Nanobody design review: an ATPase from Actinomycetes

The starting design is a 121-residue nanobody that sets all three of its CDR loops against an ATPase from Actinomycetes, or possibly one domain of that protein. Every structure and outcome here comes from computation, not from experiment. Numbering is sequential along each chain and follows no antibody scheme.

Target sequence: MNGGELSVTTPGEREIVLTRSFDAPRHLVFRALTTPELLKRWLGARGWNLVGCEIDLRVGGRWRFVHRGPDGSEMAHGGVYQEVIEPSRLIYTEMFDNQSYEGESLITQLLVEERGMTTLTSSVLYASQEARDTVLQYPMARGVSQSYERLDTVLADLRNRQGDTT

Starting design: QVQLQESGGGLEQPGGSLRLSCATSGVTGKISVAGWYRQAPGKQRELVATFVYGLGIDYADFVEGRFTISRDNAKNTVYLQMNGLRPEDTAVYYCHARLRDSVLKRLVDYWGQGTQVTVSS

Modelled complex:
């Protein structure tokens, strides 16, 4: 099975789109994206740990993640949910506490299941082309890919515990 | 008043090493980007290495594992360890910081005056 390769595209001037497939049904992927205890197991680039995770999963609810890096520094970001359609779609805002570009971003996550595999498409709309280009100067994809590799393990574990192998 | 002061440049042989330092002062907020750029005569200033809040550490492709950026928060100092120096590394090296200026209330890039690195041919 050839799932698990991260695709990064820039279809619009203010957009970055990340696409990745997972060997799990979409309700499990949705749980992994929205459950603090699960997020703490997978979210973060190598050497980074999610040490704070708050999610009020409803329209108007706030979310906030705090990461700790290998040198002990912390990075935090959060936002507000604008759409929650379980198990298929999330829309939410994002700001980092010490953001290196101007303006809030809007993230749309779409889950599409086919033949027991789920494709996650994460579309990030930045406030400006300048903000989007600032993000592209740095290798964000490596960190996201590392996180998604850990997510593969969490999803496999969840599938085994639920006996979801018909 | 944000001030960035580089030191540690000089003349070196191919294959040699230098350690650049950047002392930062006058910072009242959090720095969102800190790093090193270089500019050779007649060329554009180019990124060498950077810390970016939320994204981590990035190195230019030409670094090829030879340089390491680090910082000492107790000393408010950013370092660039340069190993395996080549003649094409000859340039003025600039310290860079990006942070929200408390007066202007927007992100501003600050630069040091530069330190010369020369690698003999």
């Amino acid at each position: 099975m050839n799932g698990g390769e991260l695709s990064v595209t820039t279809p619009g001037e203010r957009e970055i789109v990340l696409t990745r497939s997972f060997d799990a049904p979409r309700h499990l992927v949705f749980r992994a994206l929205t459950t603090p205890e699960l997020l703490k197991r997978w979210l973060g680039a190598r050497g980074w740990n999610l040490v704070g995770c708050e999610i009020d999963l409803r329209v108007g609810g706030r979310w906030r993640f705090v990461h700790r890096g290998p040198d002990g520094s912390e990075m935090a970001h959060g936002g507000v949910y604008q759409e929650v359609i379980e198990p298929s779609r999330l829309i939410y805002t994002e700001m980092f506490d010490n953001q290196s570009y101007e303006g809030e971003s809007l993230i749309t996550q779409l889950l599409v299941e086919e033949r027991g595999m789920t494709t996650l498409t994460s579309s990030v709309l930045y406030a400006s082309q300048e903000a989007r280009d600032t993000v592209l100067q740095y290798p964000m994809a490596r960190g996201v890919s590392q996180s998604y590799e850990r997510l593969d393990t969490v999803l496999a574990d969840l599938r085994n515990r639920q006996g979801d192998t018909t | 008043q944000v001030q960035l002061q580089e030191s540690g440049g000089g003349l070196e042989q191919p294959g040699g090493s230098l350690r650049l330092s950047c002392a930062t002062s006058g910072v009242t907020g959090k720095i969102s980007v800190a790093g090193w750029y270089r500019q050779a005569p007649g060329k554009q200033r180019e990124l060498v290495a950077t810390f970016v809040y939320g994204l981590g550490i990035d190195y230019a492709d030409f670094v090829e594992g030879r340089f390491t950026i680090s910082r000492d928060n107790a000393k408010n100092t950013v370092y660039l360890q340069m190993n395996g120096l080549r003649p094409e590394d000859t340039a003025v090296y600039y310290c860079h910081a990006r942070l929200r200026d408390s007066v202007l209330k927007r992100l501003v890039d600050y630069w040091g005056q530069g330190t010369q690195v020369t690698v003999s041919s």

The binder's CDR1 and CDR3 meet a polar target loop running from Asp97 to Glu102. From CDR1, Lys30, Ile31 and Ser32 gather around the target's Asn98. From CDR3, Arg98 hydrogen bonds to the backbone of the target's Ser100, Arg100 forms a salt bridge with Glu102, and Leu107 lies along the loop. CDR2 covers a more hydrophobic surface: Tyr53 rests on the target's Met75 and Phe96, while Thr50, Val52 and Leu55 surround its Tyr138. All edits are to the binder, and each candidate is compared with the parent sequence, meaning the best design up to that point.

The first candidate has isoleucine in place of Val33 in CDR1 and phenylalanine in place of Ile57 in CDR2. In the prediction, this variant looks like a far better binder than the parent sequence. Val33 only grazes the target's Ser100 and Tyr138, whereas isoleucine, one carbon larger, packs against both. Ile57 has no lasting contact, but the phenylalanine ring reaches the target's Trp48, Pro70 and Asp71. Both edits plausibly fill empty space, though their shares of the gain cannot be separated. Both carry forward.

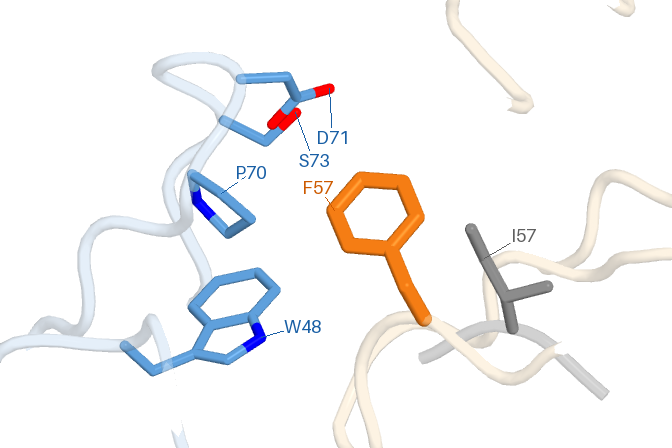
Phenylalanine in place of Ile57 beside the target's Trp48, Pro70 and Asp71, with the old side chain gray, the new one orange and target residues blue. Throughout, dashed lines are the polar contacts of just the one model drawn; the text goes by what most predictions agree on, which may be fewer bonds.

Next come threonine in place of Tyr53 in CDR2 and isoleucine in place of Leu107 in CDR3. Honestly, this mutant looks like a large step backward in predicted binding. Tyr53 spans the target's Met75, Phe96, Asp97 and Asn98 and hydrogen bonds to the backbone of Ala76. Threonine reaches only Trp48 and Met75, and the pose shifts. Ile107 keeps the leucine's contacts, so losing the aromatic ring is the likelier cause.

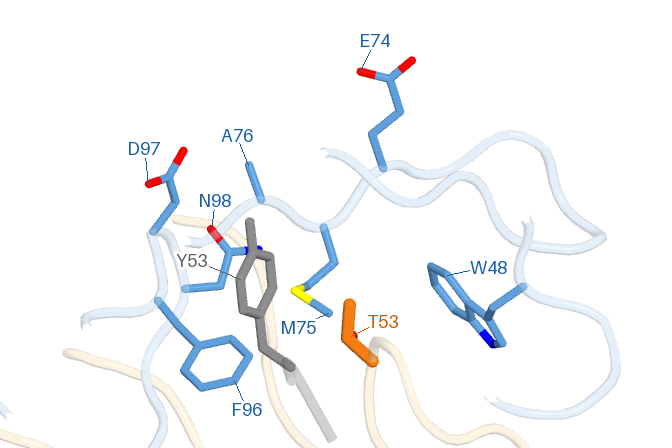
Threonine in place of Tyr53, with the target's Trp48, Met75, Ala76 and Phe96.

Against the target, glutamate in place of Gly54 in CDR2 makes for a better predicted binder. Glycine merely brushes the target's Met75 and Phe96. Glutamate packs against Phe96, Gln99 and Ser100 and hydrogen bonds to both the backbone and side chain of Ser100, donors well suited to a carboxylate. That apparently outweighs some lost packing by the binder's Phe51 and Phe57, and Glu54 joins the parent sequence.

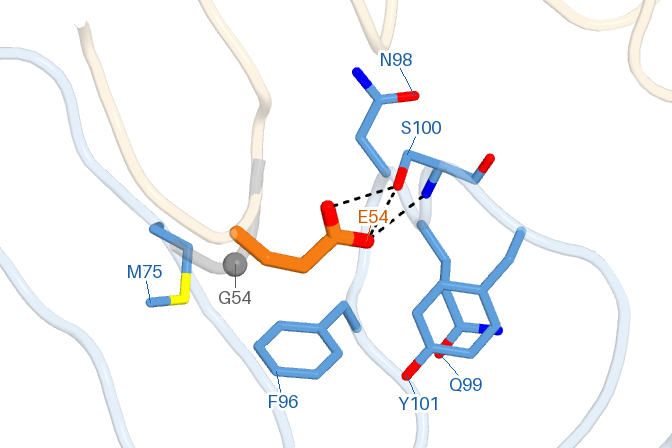
Glutamate in place of Gly54, with the target's Phe96, Gln99 and Ser100.

In this binder, lysine in place of Ile33 together with glutamine in place of Arg98 sharply reduces predicted binding. Lysine hydrogen bonds to the target's Tyr138 but gives up the isoleucine's packing there and on Ser100. Glutamine, shorter than arginine, loses the hydrogen bond to the Ser100 backbone. Either loss could explain the result.

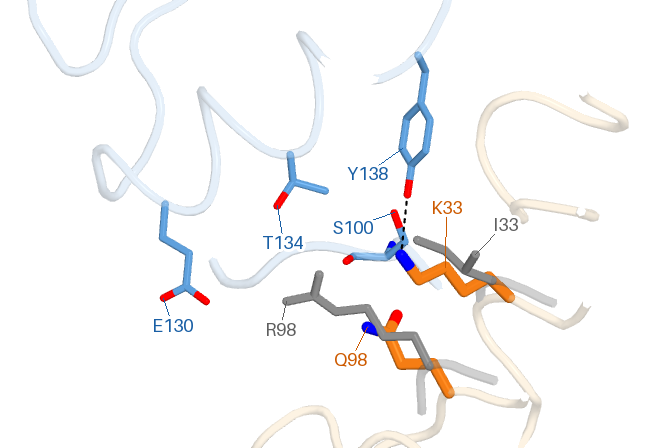
Lysine in place of Ile33 and glutamine in place of Arg98, near the target's Ser100, Thr134 and Tyr138.

Here is the call for serine in place of Ile31, isoleucine in place of Thr50 and aspartate in place of Glu54: predicted binding is about flat. The binder's residue 31 bonds to the target's Asn98 through its backbone, which serine does equally well. Ile50 meets Tyr138 as threonine does, and aspartate retains the hydrogen bonds to Ser100. The main interactions survive, and the parent sequence stays.

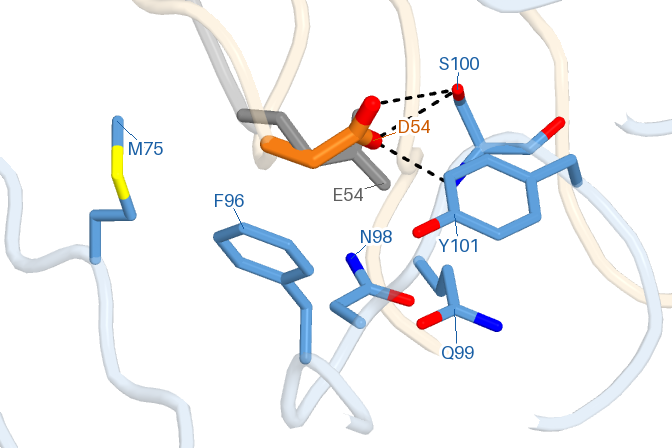
Aspartate in place of Glu54, with the target's Phe96, Ser100 and Tyr101.

The following candidate edits CDR1, with tyrosine in place of Lys30, arginine in place of Ser32 and leucine in place of Ile33. As modelled, it looks like neither a better nor a worse binder than the parent sequence. Tyrosine sits more fully on the target's Asn98, arginine adds a hydrogen bond to the Gln99 backbone, and leucine preserves the packing on Ser100 and Tyr138. The binder's Ile31 loses its backbone bond to Asn98, perhaps cancelling the gains. None of these edits is kept.

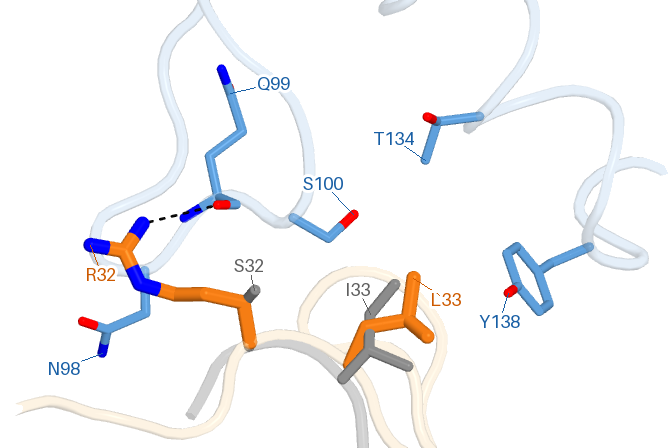
Arginine in place of Ser32 and leucine in place of Ile33, with the target's Asn98, Gln99, Ser100 and Tyr138.

With leucine in place of Ile31 and serine in place of Glu54, the mutant honestly looks like a major step backward in the prediction. No reliable pose emerges, so its contacts cannot be read. Serine lacks the reach and charge that Glu54 brings to the target's Ser100, but the leucine could also be responsible.

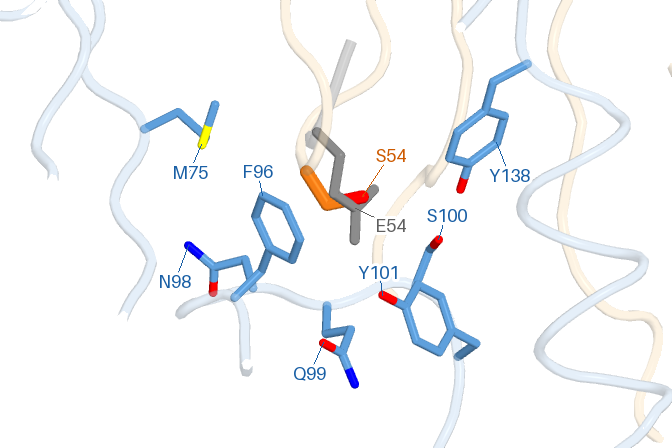
Serine in place of Glu54, with the target's Phe96, Gln99 and Ser100.

Aspartate in place of Ser32, paired with leucine in place of Arg98, makes for a far worse predicted binder against the target. Again the complex cannot be modelled with confidence. Leucine cannot donate the arginine's hydrogen bond to the target's Ser100 backbone, and aspartate brings negative charge toward an already acidic loop. Both are possible explanations.

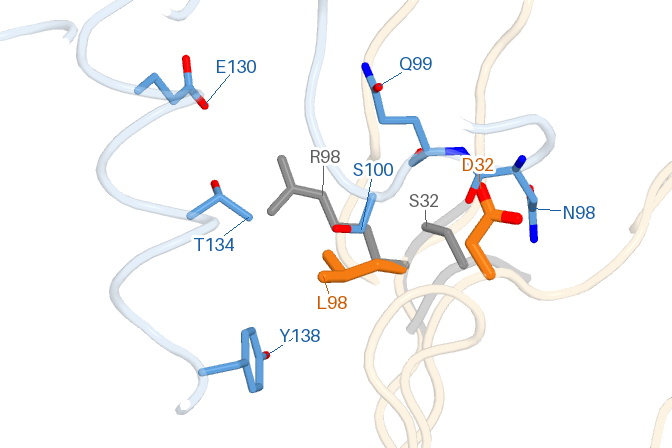
Leucine in place of Arg98 and aspartate in place of Ser32, laid onto the parent sequence's pose near the target's Asn98, Ser100 and Thr134.

In this binder, combining serine in place of Lys30, tyrosine in place of Asp58 and phenylalanine in place of Leu107 does not appreciably alter predicted binding. Position 30 stays at the fringe of the target's Asn98, while Tyr58 in CDR2 settles onto Pro139. Phe107 extends its packing to the target's Gln99 but loses the backbone hydrogen bond to Glu102. The exchanges seem to balance, and the parent sequence is unchanged.

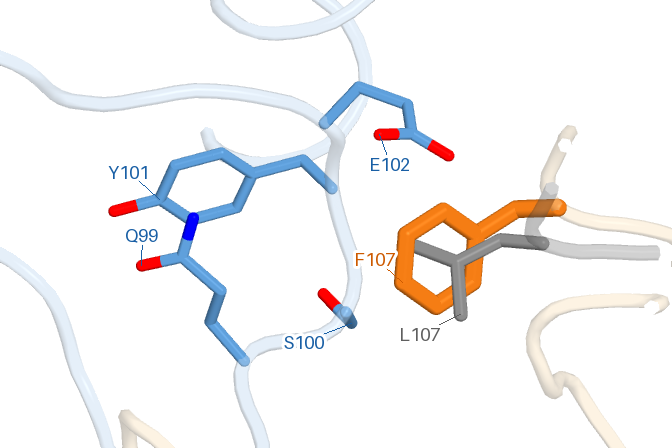
Phenylalanine in place of Leu107, alongside the target's Gln99, Ser100, Tyr101 and Glu102.

The call for proline in place of Glu54 and asparagine in place of Asp58 is that predicted binding is far down. The pose is too uncertain to interpret. Asp58 has little contact to lose, so suspicion falls on proline, which removes the carboxylate that bonds to the target's Ser100 and may distort the CDR2 turn.

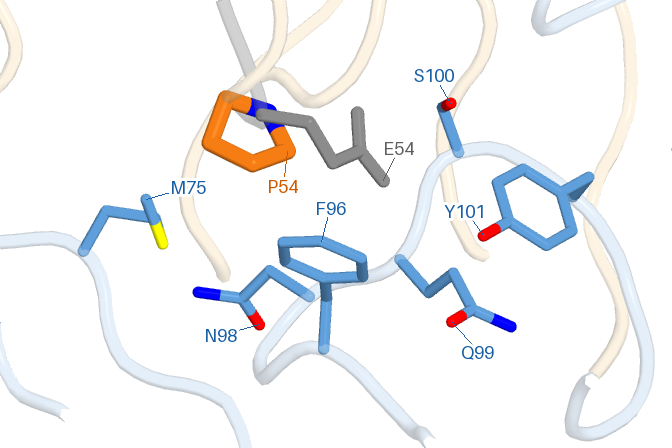
Proline in place of Glu54, with the target's Phe96, Gln99 and Ser100.

Another candidate has glycine in place of Glu54, isoleucine in place of Phe57 and phenylalanine in place of Leu107. This variant looks like a much worse binder than the parent sequence in the model. Glycine gives up the hydrogen bonds to the target's Ser100, and isoleucine only skims Trp48, Pro70 and Asp71. Phe107 behaves as it does in the earlier neutral candidate, which points toward the two CDR2 reversions without separating them.

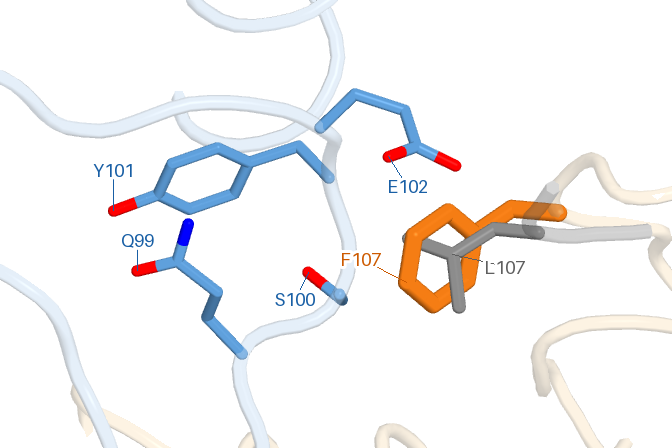
Phenylalanine in place of Leu107, with the target's loop from Gln99 to Glu102.

Tyrosine in place of Glu54, on its own, honestly looks like a big step backward for predicted binding. The ring packs on the target's Met75 and Phe96 but makes no hydrogen bond to Ser100. Meanwhile the binder's Tyr53 loses contact with Phe96 and Asp97, and its Phe57 leaves Asp71. A bulky ring here seems to compete with Tyr53 for the same surface.

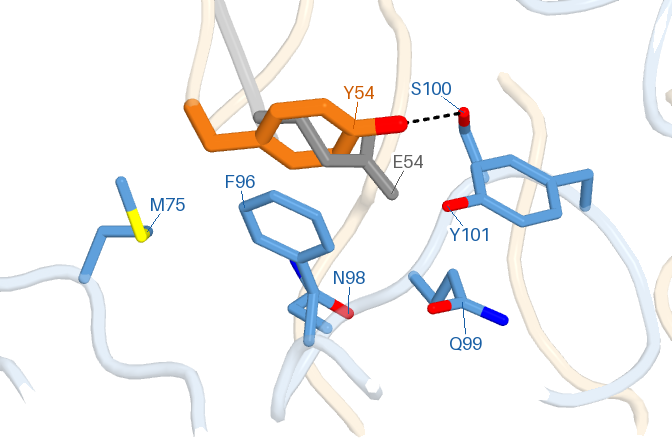
Tyrosine in place of Glu54, with the target's Met75, Phe96 and Ser100.

Against the target, tyrosine in place of Ile33 with isoleucine in place of Arg98 makes for a much worse predicted binder. There is no dependable pose. Tyrosine may be too large for the space by the target's Ser100 and Tyr138, and isoleucine cannot supply the arginine's hydrogen bond. Every candidate that replaces Arg98 fares badly, although each also carries another edit.

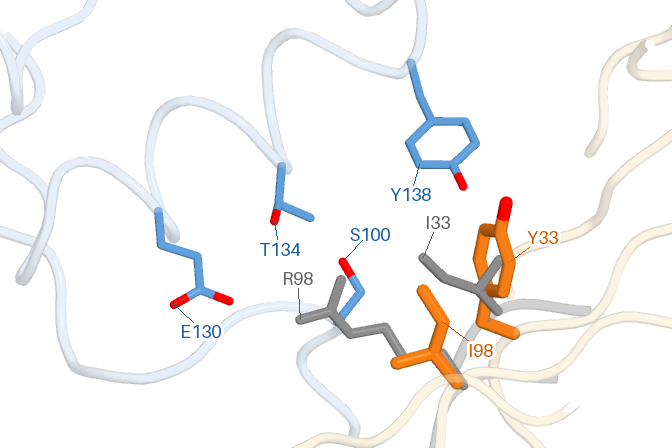
Tyrosine in place of Ile33 and isoleucine in place of Arg98, laid onto the parent sequence's pose near the target's Ser100, Thr134 and Tyr138.

In this binder, arginine in place of Lys30, glycine in place of Glu54 and methionine in place of Asp58 together boost predicted binding. Arginine packs on the target's Asn98 and hydrogen bonds to the Asp97 backbone. Methionine lays a flexible, nonpolar chain on the target's Tyr138 and Pro139, where aspartate makes little contact. Glycine forfeits the glutamate's bonds, but the binder's Ser32 gains hydrogen bonds to the target's Gln99 and Ser100. Glu54 is thus dispensable in this combination, though no one edit can take the credit. All three carry forward.

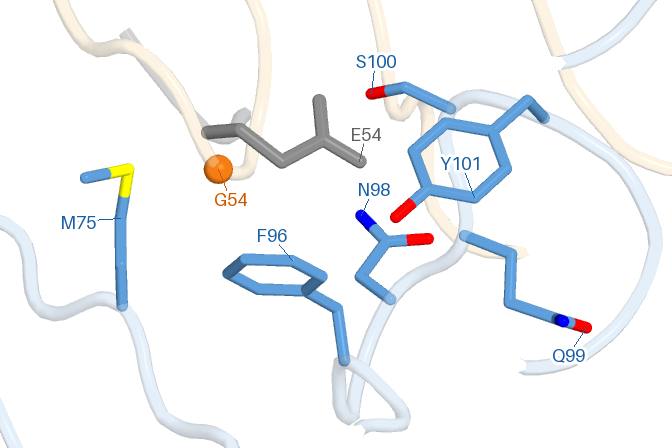
Glycine in place of Glu54, with the target's Met75, Phe96 and Ser100.

Here is the call for aspartate in place of Gly56 in CDR2: predicted binding is sharply down. Glycine lightly touches the target's Trp48 and Met75, and aspartate gains no firm contact, even near Arg142. The pose shifts, and the binder's Arg30 and Ser32 lose their recently gained hydrogen bonds. The turn may depend on glycine's small size or backbone freedom.

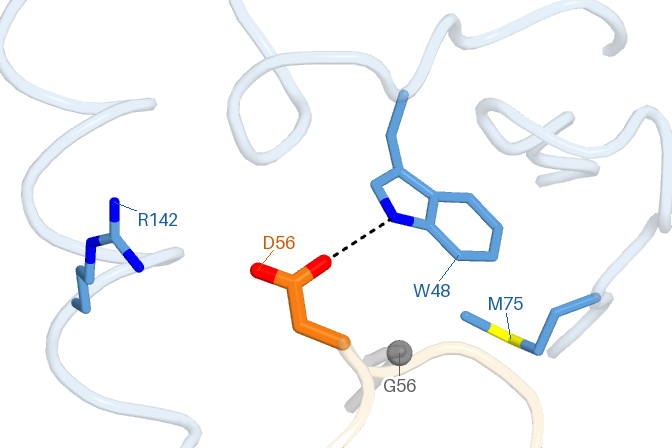
Aspartate in place of Gly56, near the target's Trp48, Met75 and Arg142.

Methionine in place of Tyr53, glutamate in place of Gly56 and glycine in place of Phe57 give a variant that looks, in the model, like a far worse binder than the parent sequence. Methionine keeps the target's Phe96 but loses Met75 and the hydrogen bond to Ala76. Glutamate finds no salt bridge with the nearby Arg46 or Arg142, and glycine vacates the Trp48 patch. The pose moves, and any of the three edits could contribute.

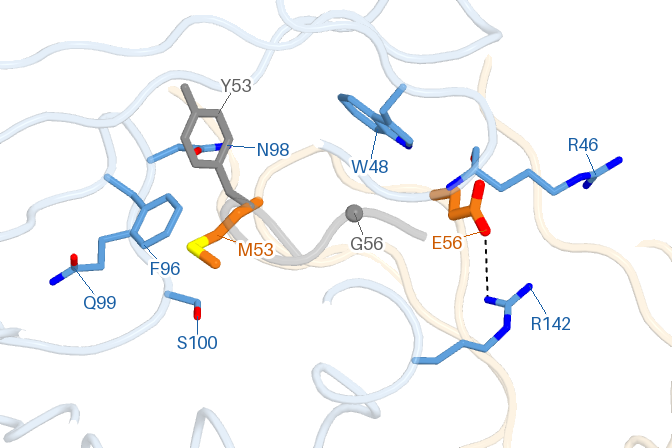
Methionine in place of Tyr53 and glutamate in place of Gly56, with the target's Arg46, Trp48, Phe96 and Arg142.

Honestly, the mutant with tryptophan in place of Phe57 looks like a wash in predicted binding. Both rings pack on the target's Trp48, Pro70 and Asp71, so the extra size seems to add nothing. Phe57 stays.

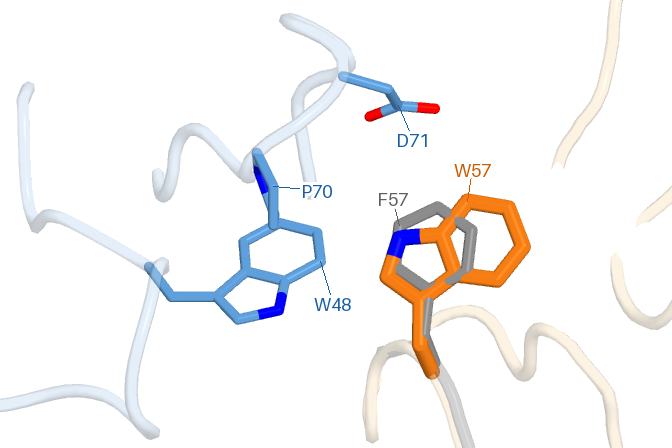
Tryptophan in place of Phe57, with the target's Trp48, Pro70 and Asp71.

The best design overall carries Arg30, Ile33, Phe57 and Met58, with position 54 back at its original glycine. It is predicted to bind far better than the starting design, and its modelled interface is a confident one.

Final design: QVQLQESGGGLEQPGGSLRLSCATSGVTGRISIAGWYRQAPGKQRELVATFVYGLGFMYADFVEGRFTISRDNAKNTVYLQMNGLRPEDTAVYYCHARLRDSVLKRLVDYWGQGTQVTVSS

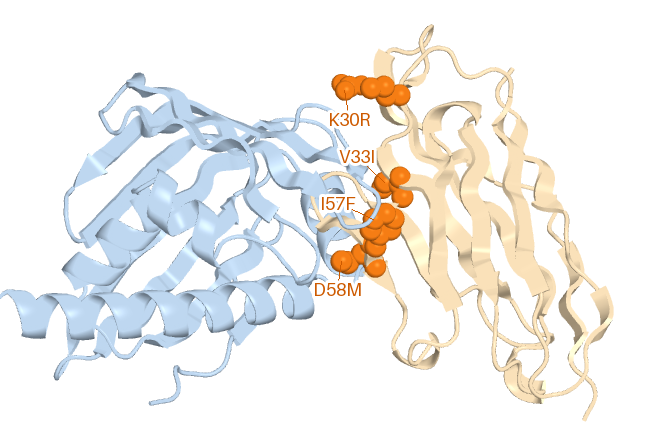
The whole final complex, with the target pale blue, the binder pale orange and the side chains that differ from the start as orange spheres.

The predictions favor a binder that pairs hydrogen bonds to the target's Asp97 to Glu102 loop with nonpolar packing beside it. On the binder, Arg30, Ile31, Ser32, Arg98, Arg100 and Leu107 hold that loop, often through backbone atoms. The packing calls for tyrosine at binder position 53 over the target's Met75 and Phe96, and an aromatic ring at 57 against Trp48 and Pro70. It also favors a medium aliphatic side chain at 33 and methionine at 58, which join Val52 and Leu55 around the target's Tyr138.

Binder position 54 depends on context: an acidic side chain does well by bonding to the target's Ser100, and glycine does well alongside Arg30 and Met58. The predictions argue most directly against tyrosine at 54 and aspartate in place of Gly56. From combined edits, they also caution against replacing Tyr53 or Arg98, shrinking Phe57, placing lysine or tyrosine at 33, or placing serine or proline at 54.